Side-chain substitutions in a nanobody directed at a Nitrosomonas PAS domain

A binder to this PAS domain-containing protein from Nitrosomonas sp. had to cover a hydrophobic surface while accommodating the charges beside it. The site was largely helical, with aromatic and aliphatic side chains lying next to arginines. The structures and effects on binding described here were presumably reasonable guesses from structure prediction, and none was measured.

Target sequence: MNSAPMEASNTAPIEFKPIANEAFAVMIVSEQGLIYDCSEKGASLLGWMQHDLIGRSVAEVIPKLASITLLKQGRANAYLRFLSRIGHHFELIGKNDMRTTGEIFFSDVQQEGVHYLLLTIQLN

Starting nanobody: QVQLQESGGGLVQAGDSLRLSCAASGRIIRVLAMGWFRQAPGKEREFVAASDEFADYADSVKGRFTISRNNAKNTVYLQMNSLKPEDTAVYYCVAGMLIRSPGSGRLVKKVYWGQGTQVTVSS

Co-folded model of the target and the binder:
Amino acid sequence: MNSAPMEASNTAPIEFKPIANEAFAVMIVSEQGLIYDCSEKGASLLGWMQHDLIGRSVAEVIPKLASITLLKQGRANAYLRFLSRIGHHFELIGKNDMRTTGEIFFSDVQQEGVHYLLLTIQLN
Amino acid sequence: QVQLQESGGGLVQAGDSLRLSCAASGRIIRVLAMGWFRQAPGKEREFVAASDEFADYADSVKGRFTISRNNAKNTVYLQMNSLKPEDTAVYYCVAGMLIRSPGSGRLVKKVYWGQGTQVTVSS
């Protein structure tokens, strides 16, 4: 009998290759564009130390966001959601001015009546 | 090899309606989403509407504009009712598409823009 792992013979889409492409960063940004939170691994993937990111303008990491209203009436801007749907490649800037690109999924979260932009960044 | 062709712009008076069309042509595997942006003189290009599973609109046009698609023709429409002078702009069609990359043959996502169609609303 063949003892090969079942995942190798019929790799599930999630486990096979979202895992093989584990280049996600999750970031929470205030309505004013200040980075409220980012995971330690996520910051590292973006070329930052987590501590250096918190409180910084998101536009320093993702320049395109400098000119876009992030939230409208507590929801992520419809334009940003559209860019997610079409797979737009955003320029991403690391701390040493290292540049890469990624797709960003925009959503919104609410805590105690305060709305935040939630970014899920997948590096290319 | 992919082109977006807008049509339907023109000069109208406040309160009038216009219908814009945008047809995608070329070697397209799948259209992921289509939408409309506009750019008024001296202003940055702004989002107007998009359609994929459902429609999304900029707040400034909700209730007045309706986006729809004919998937068989890879065509998106923008029905613009109750037009205001503030709607004066060049309207650009945009589409995200799956295509086959030249050379590698891999499926890739690409974004295409049309050349724009002028809408002028006079009072």
């Amino acid at each position: 009998m063949n003892s090969a792992p079942m995942e190798a013979s019929n790799t599930a889409p999630i486990e096979f290759k979202p895992i093989a492409n584990e280049a996600f960063a999750v970031m929470i940004v205030s309505e004013q564009g200040l980075i409220y939170d980012c995971s330690e691994k996520g910051a590292s993937l973006l070329g930052w130390m987590q501590h250096d990111l918190i409180g910084r303008s998101v536009a320093e990491v993702i320049p395109k966001l400098a000119s876009i209203t992030l939230l409208k009436q507590g929801r992520a801007n419809a334009y940003l959601r559209f860019l997610s749907r079409i797979g737009h490649h955003f320029e991403l800037i690391g701390k040493n001015d290292m540049r890469t690109t990624g797709e960003i999924f925009f959503s919104d979260v609410q805590q105690e009546g305060v709305h935040y932009l939630l970014l899920t960044i997948q590096l290319n | 090899q992919v082109q977006l062709q807008e049509s339907g712009g023109g000069l109208v008076q406040a309160g009038d309606s216009l219908r814009l069309s945008c047809a995608a042509s070329g070697r397209i595997i799948r259209v992921l989403a289509m939408g409309w942006f506009r750019q008024a003189p001296g202003k940055e290009r702004e989002f107007v509407a998009a359609s994929d599973e459902f429609a999304d609109y900029a707040d400034s046009v909700k209730g007045r504009f309706t986006i729809s698609r004919n998937n068989a023709k890879n065509t998106v429409y923008l029905q613009m009712n109750s037009l205001k002078p503030e709607d004066t702009a060049v309207y650009y069609c945009v589409a995200g598409m799956l295509i086959r990359s030249p050379g590698s043959g891999r499926l890739v996502k690409k974004v295409y823009w049309g050349q724009g169609t002028q809408v002028t609303v006079s009072s």

Residues are numbered sequentially along each chain, without an antibody numbering scheme. At the start, nanobody Ala33, Phe37, Phe47, Ala50 and Val94 gathered around target Phe82, while nanobody Asp52, Asp56 and Lys109 formed salt bridges. Each step changed the nanobody alone and was compared with the current lead. Because substitutions came in groups, all explanations are inferences.

Step 1 was L32V+V94R+K109E. Leu32 had grazed target Arg85, Val94 had rested on target Phe82, and Lys109 had paired with target Glu103. Predicted affinity fell, and no reliable pose emerged. Arginine may have suited the aromatic contact poorly, while Glu109 would have faced a like charge.

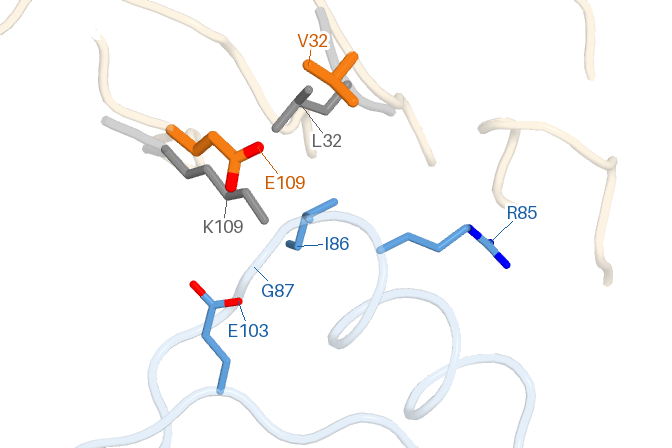
K109E and L32V near target Arg85, Ile86 and Glu103, with old side chains gray, new ones orange and target residues blue. These views use one predicted model apiece and draw its polar contacts as dashes; the description keeps to bonds found in a majority of the models.

Step 2, M34F+G96L+V111W, replaced Met34 and Gly96, which brushed target Phe82 and Ile86 respectively, and Val111, which lay against Ile86. The variant was a poorer predicted binder with an uncertain placement. Added bulk at 96 and 111 could have crowded the helix.

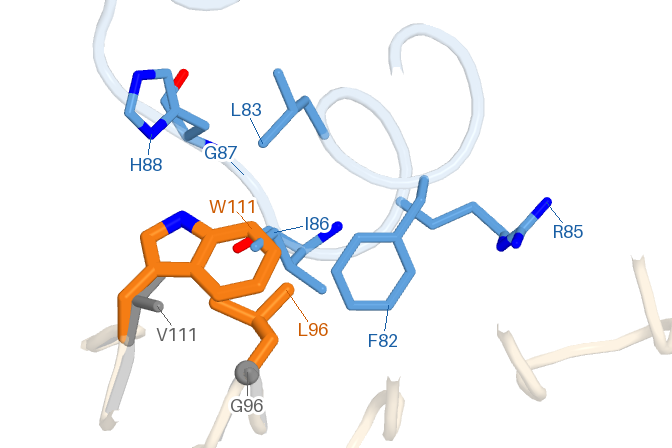
V111W and G96L beside target Phe82, Leu83 and Ile86.

In step 3, G35T+D52Q+D56M, Gly35 had skimmed target Phe82, Asp52 had bridged to target Arg85, and Asp56 to both Arg81 and Arg85. The modelled interaction weakened and its geometry was unresolved, plausibly because the arginines lost their acidic partners.

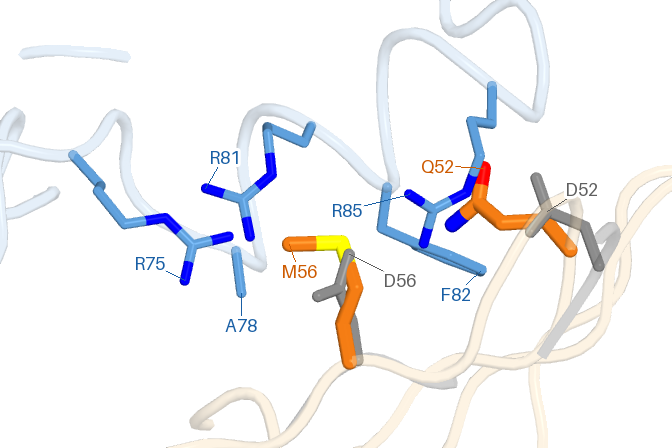
D56M and D52Q near target Arg81 and Arg85.

Step 4 combined L32Q+D52S+G96Y, altering the Asp52 bridge to target Arg85 and marginal contacts with target Arg85 and Ile86. This was predicted to be damaging. No dependable complex was available, but lost charge or crowding by tyrosine could have contributed.

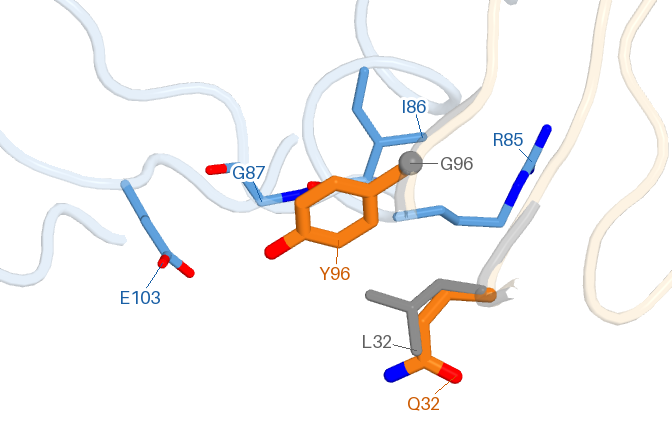
G96Y and L32Q beside target Arg85 and Ile86.

Step 5, G35R+D56G+K109S, changed the glycine near target Phe82 and the residues paired with target Arg81, Arg85 and Glu103. It was predicted to weaken binding and left the pose in doubt. Besides removing ionic partners, it probably brought positive charge near Arg85.

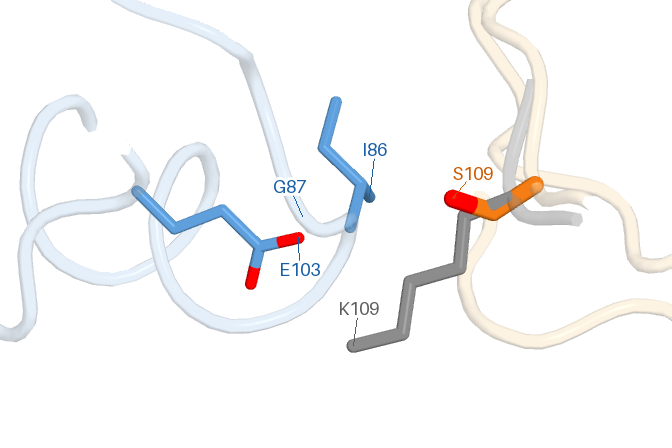
K109S near target Gly87 and Glu103.

Step 6 introduced G96P+K109R+V111F, where Gly96 and Val111 had met target Ile86 and Lys109 had reached target Glu103. Predicted affinity dropped, with no trustworthy arrangement of the chains. Arginine preserved the charge, so its shape, the rigid proline or the large ring may have been responsible.

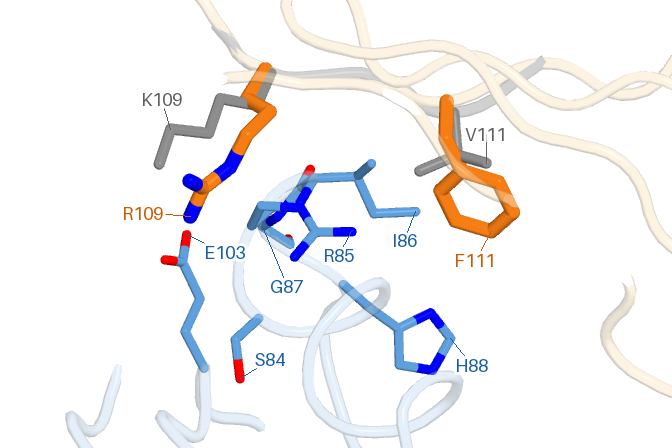
K109R and V111F near target Ile86, His88 and Glu103.

For step 7, Y57W+D59T+K109L, Tyr57 had only approached target Ala78, and Asp59 target Lys72 and Gln73, whereas Lys109 held its salt bridge. The modelled interaction became weaker and could not be placed confidently. Leucine's inability to pair with target Glu103 was one possible cause.

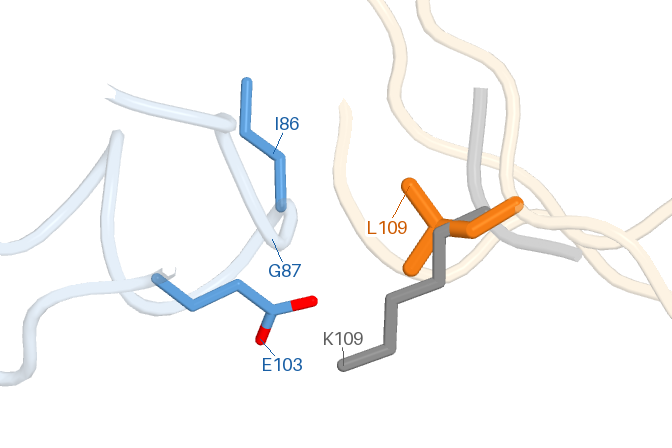
K109L near target Ile86, Gly87 and Glu103.

Step 8 was E53L+G96E+M97F. Of the old residues, only Gly96 consistently touched the target, lightly, at Ile86. The result was a poorer predicted binder without a settled pose. The contacts explained little, although position 96 may have lacked room.

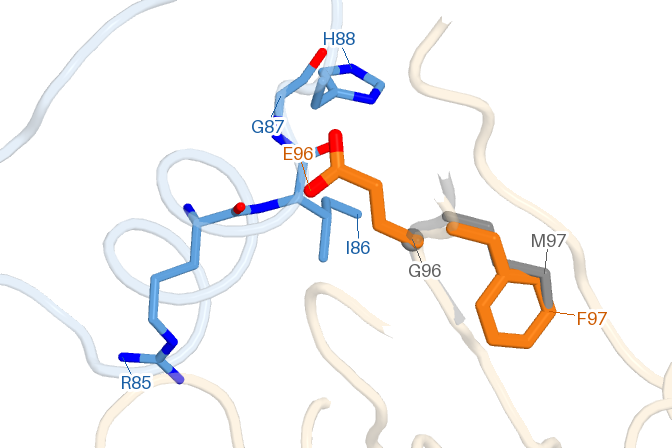
G96E and M97F near target Arg85, Ile86 and His88.

Step 9, G35N+D56Q+V94I, replaced Gly35 and Val94, both at target Phe82, and the arginine-bound Asp56. Binding was predicted to weaken, and the docking was ambiguous. Neutral amides could not form salt bridges, and even isoleucine might have disturbed the fit at 94.

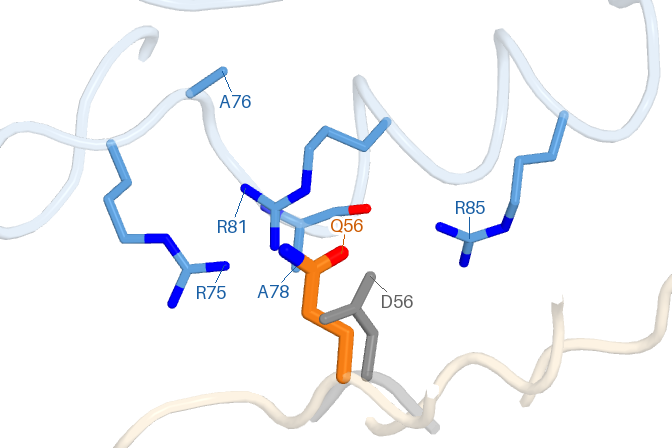
D56Q near target Ala78, Arg81 and Arg85.

Step 10 was G35D+E53R+V111L. Gly35 had lightly touched target Phe82, Glu53 had no persistent partner, and Val111 had contacted target Ile86. Predicted affinity rose, and the variant became the current lead. Asp35 lay against Phe82 and formed a salt bridge with target Arg85, Leu111 met target Tyr79 and Phe82, and Arg53 remained unengaged. Nanobody Lys109 gained a hydrogen bond to the backbone of target Gly87, while nanobody Ala50 left Phe82 and Asp56 released Arg85. A short acid at 35 probably suited a spot where the ring and the arginine were both within reach, although its effect was not isolated.

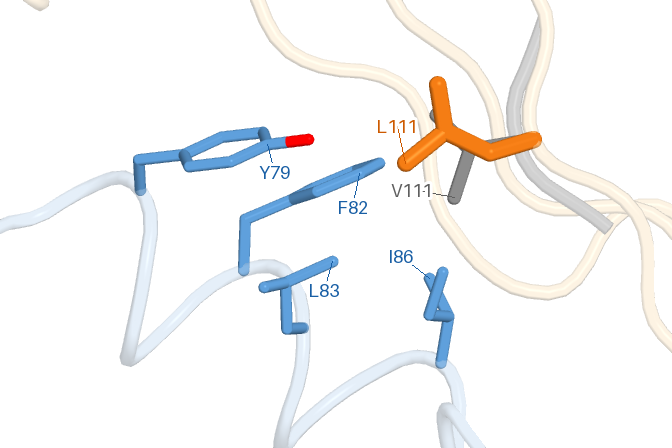
V111L beside target Tyr79, Phe82, Leu83 and Ile86.

Step 11, V94R+G96F+L111Y, acted around target Phe82, which Val94 and Leu111 covered and Gly96 grazed. The modelled interaction became much weaker, yielding no credible pose. A charge and larger rings may have overfilled this hydrophobic contact.

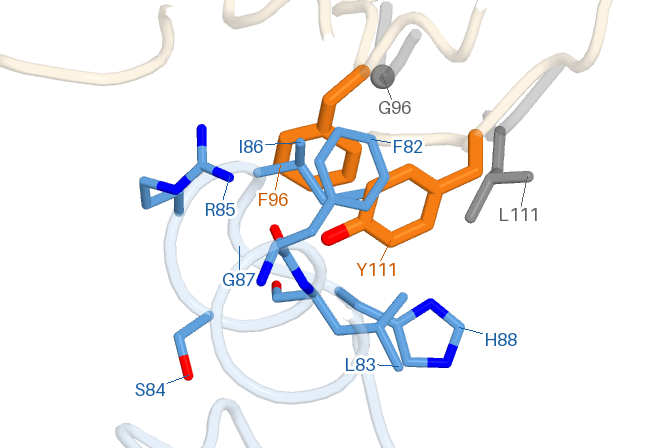
L111Y and G96F near target Phe82, Leu83 and Ile86.

In step 12, L32I+A33G+L111V, Leu32 had by then settled on target Ile86, Ala33 on Phe82, and Leu111 on Tyr79 and Phe82. The combination was predicted to be advantageous and was carried forward. Ile32 kept the Ile86 contact, Gly33 just touched Phe82 and Ile86, and Val111 retained Phe82. Smaller residues may have let the helix sit more comfortably, but the contacts alone did not explain the gain.

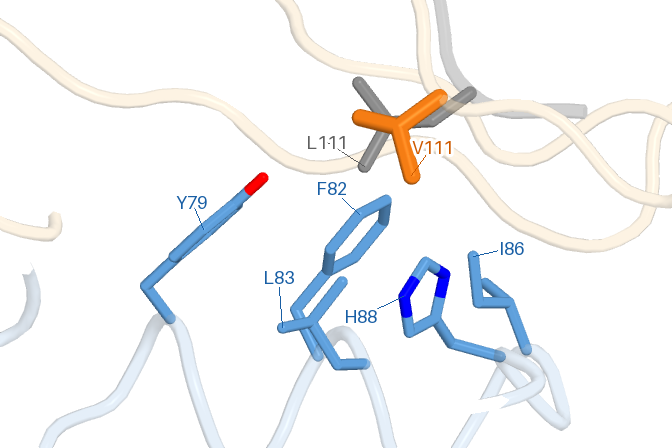
L111V beside target Tyr79, Phe82 and Ile86.

Step 13, I32A+D35L+D56S, replaced Ile32 on target Ile86, Asp35 on target Phe82 and Arg85, and Asp56, then only brushing target Arg81. Predicted affinity fell sharply, and the pose became unreliable. Leucine could not neutralize Arg85, and alanine presumably covered Ile86 less well.

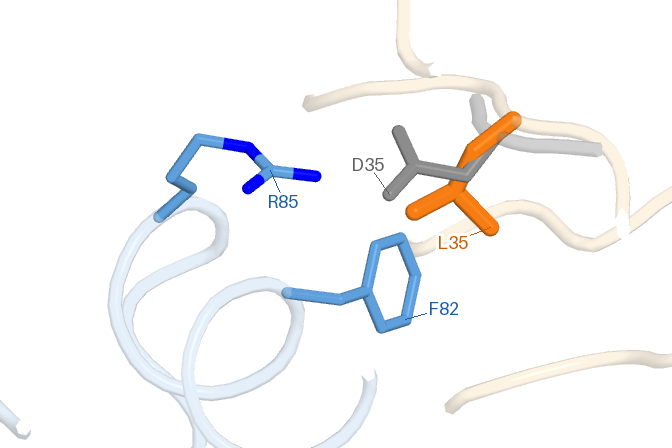
D35L near target Phe82 and Arg85.

Step 14 introduced M34W+A55G+L107P at positions with no lasting target contact. The variant was a better predicted binder and became the current lead. Trp34 merely grazed target Phe82, and Gly55 and Pro107 stayed clear. The contacts did not account for this, leaving altered loop shape as a possibility.

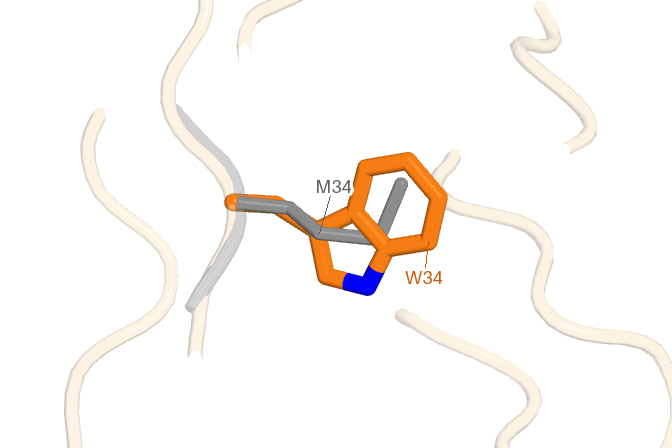
M34W, with no target residue close enough to be drawn.

Step 15 was I32Y+D35Q+A95M. Ile32 had covered target Ile86, Asp35 had engaged target Phe82 and Arg85, and Ala95 had skimmed Phe82. The set was predicted to be highly damaging, and no convincing complex formed. Glutamine removed the charge at 35, while the other replacements risked crowding.

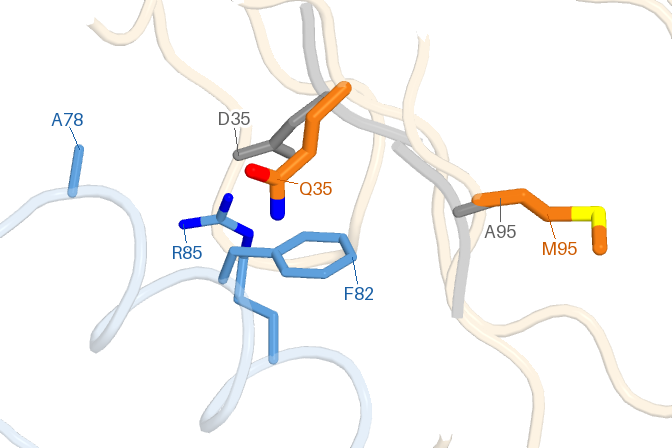
D35Q and A95M near target Ala78, Phe82 and Arg85.

In step 16, W34M+F54N+G96Y, Trp34 had lightly met target Phe82, Gly96 had brushed Phe82 and Ile86, and Phe54 had no regular partner. Binding was predicted to weaken greatly, with the orientation undetermined. Every variant replacing Gly96 had fared worse, suggesting a need for space or flexibility, though losing Trp34 might also have mattered.

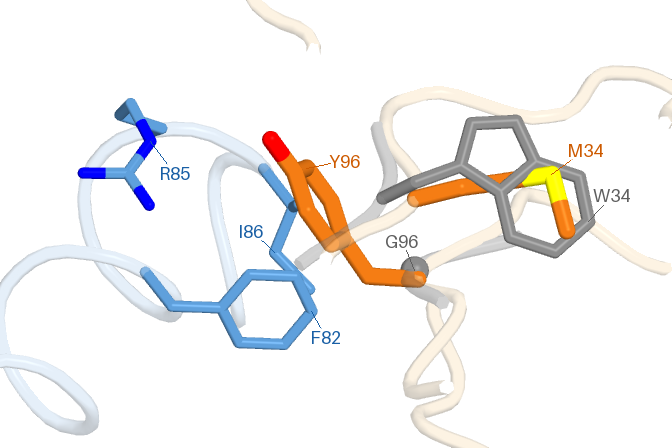
G96Y and W34M near target Phe82, Arg85 and Ile86.

Step 17 was D52R+D56E+V111P. Asp52 had grazed target Arg85, Asp56 had bridged to target Arg81, and Val111 had rested on target Phe82. The variant was a far poorer predicted binder. Arg52 pressed against the like-charged Arg85, Glu56 had no stable partner, and Pro111 shifted to target Leu83, Ile86 and His88. Nanobody Lys109 and Trp113 gained hydrogen bonds to target His88 and Tyr79 respectively, but Lys109 lost both Gly87 and Glu103. Repulsion and broken ion pairs probably outweighed the new contacts.

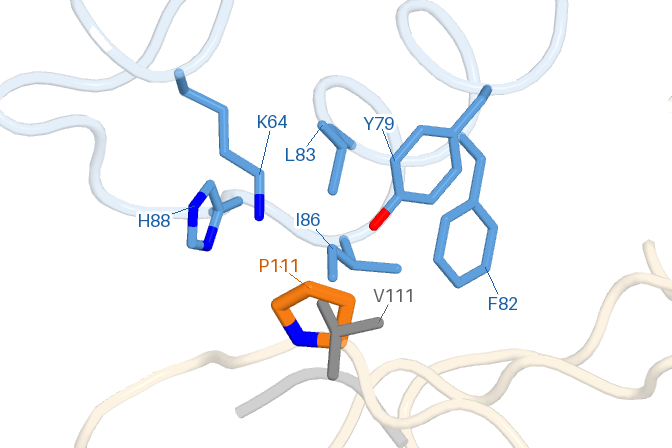
V111P beside target Phe82, Leu83, Ile86 and His88.

The best design came from step 14 and differed from the start by L32I+A33G+M34W+G35D+E53R+A55G+L107P. It was a far better predicted binder, although its interface was modelled with only moderate confidence.

Final nanobody: QVQLQESGGGLVQAGDSLRLSCAASGRIIRVIGWDWFRQAPGKEREFVAASDRFGDYADSVKGRFTISRNNAKNTVYLQMNSLKPEDTAVYYCVAGMLIRSPGSGRPVKKVYWGQGTQVTVSS

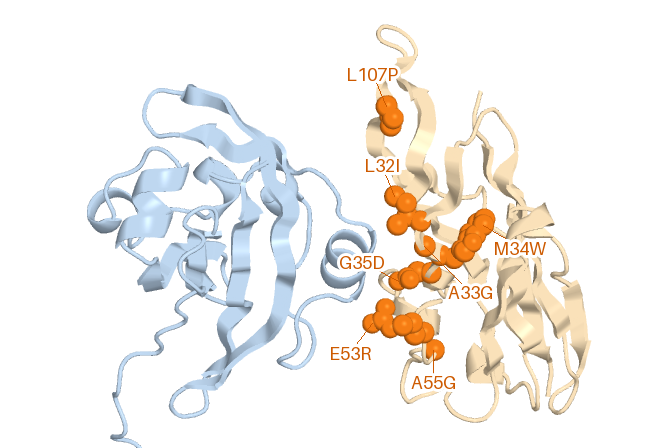
The whole final complex, with the target pale blue, the nanobody pale orange and side chains differing from the start as orange spheres.

Overall, the predictions favored compact aliphatic side chains against the target helix, with nanobody Val94 and Val111 on Phe82 and Ile32 on Ile86. Framework Phe37, Phe47 and Trp113 supplied aromatic cover for target Ala78 and Tyr79. Around this patch they favored complementary charges: nanobody Asp35 for target Arg85, Asp56 for Arg81, Glu44 for Lys72, and Lys109 for Glu103 and the Gly87 backbone. They disfavored combinations that placed aromatic rings or proline at 111, arginine at 94, anything but glycine at 96, or positive charge near target Arg85, as well as those replacing Asp35, Asp52, Asp56 or Lys109, even with a residue of the same charge where that was tried.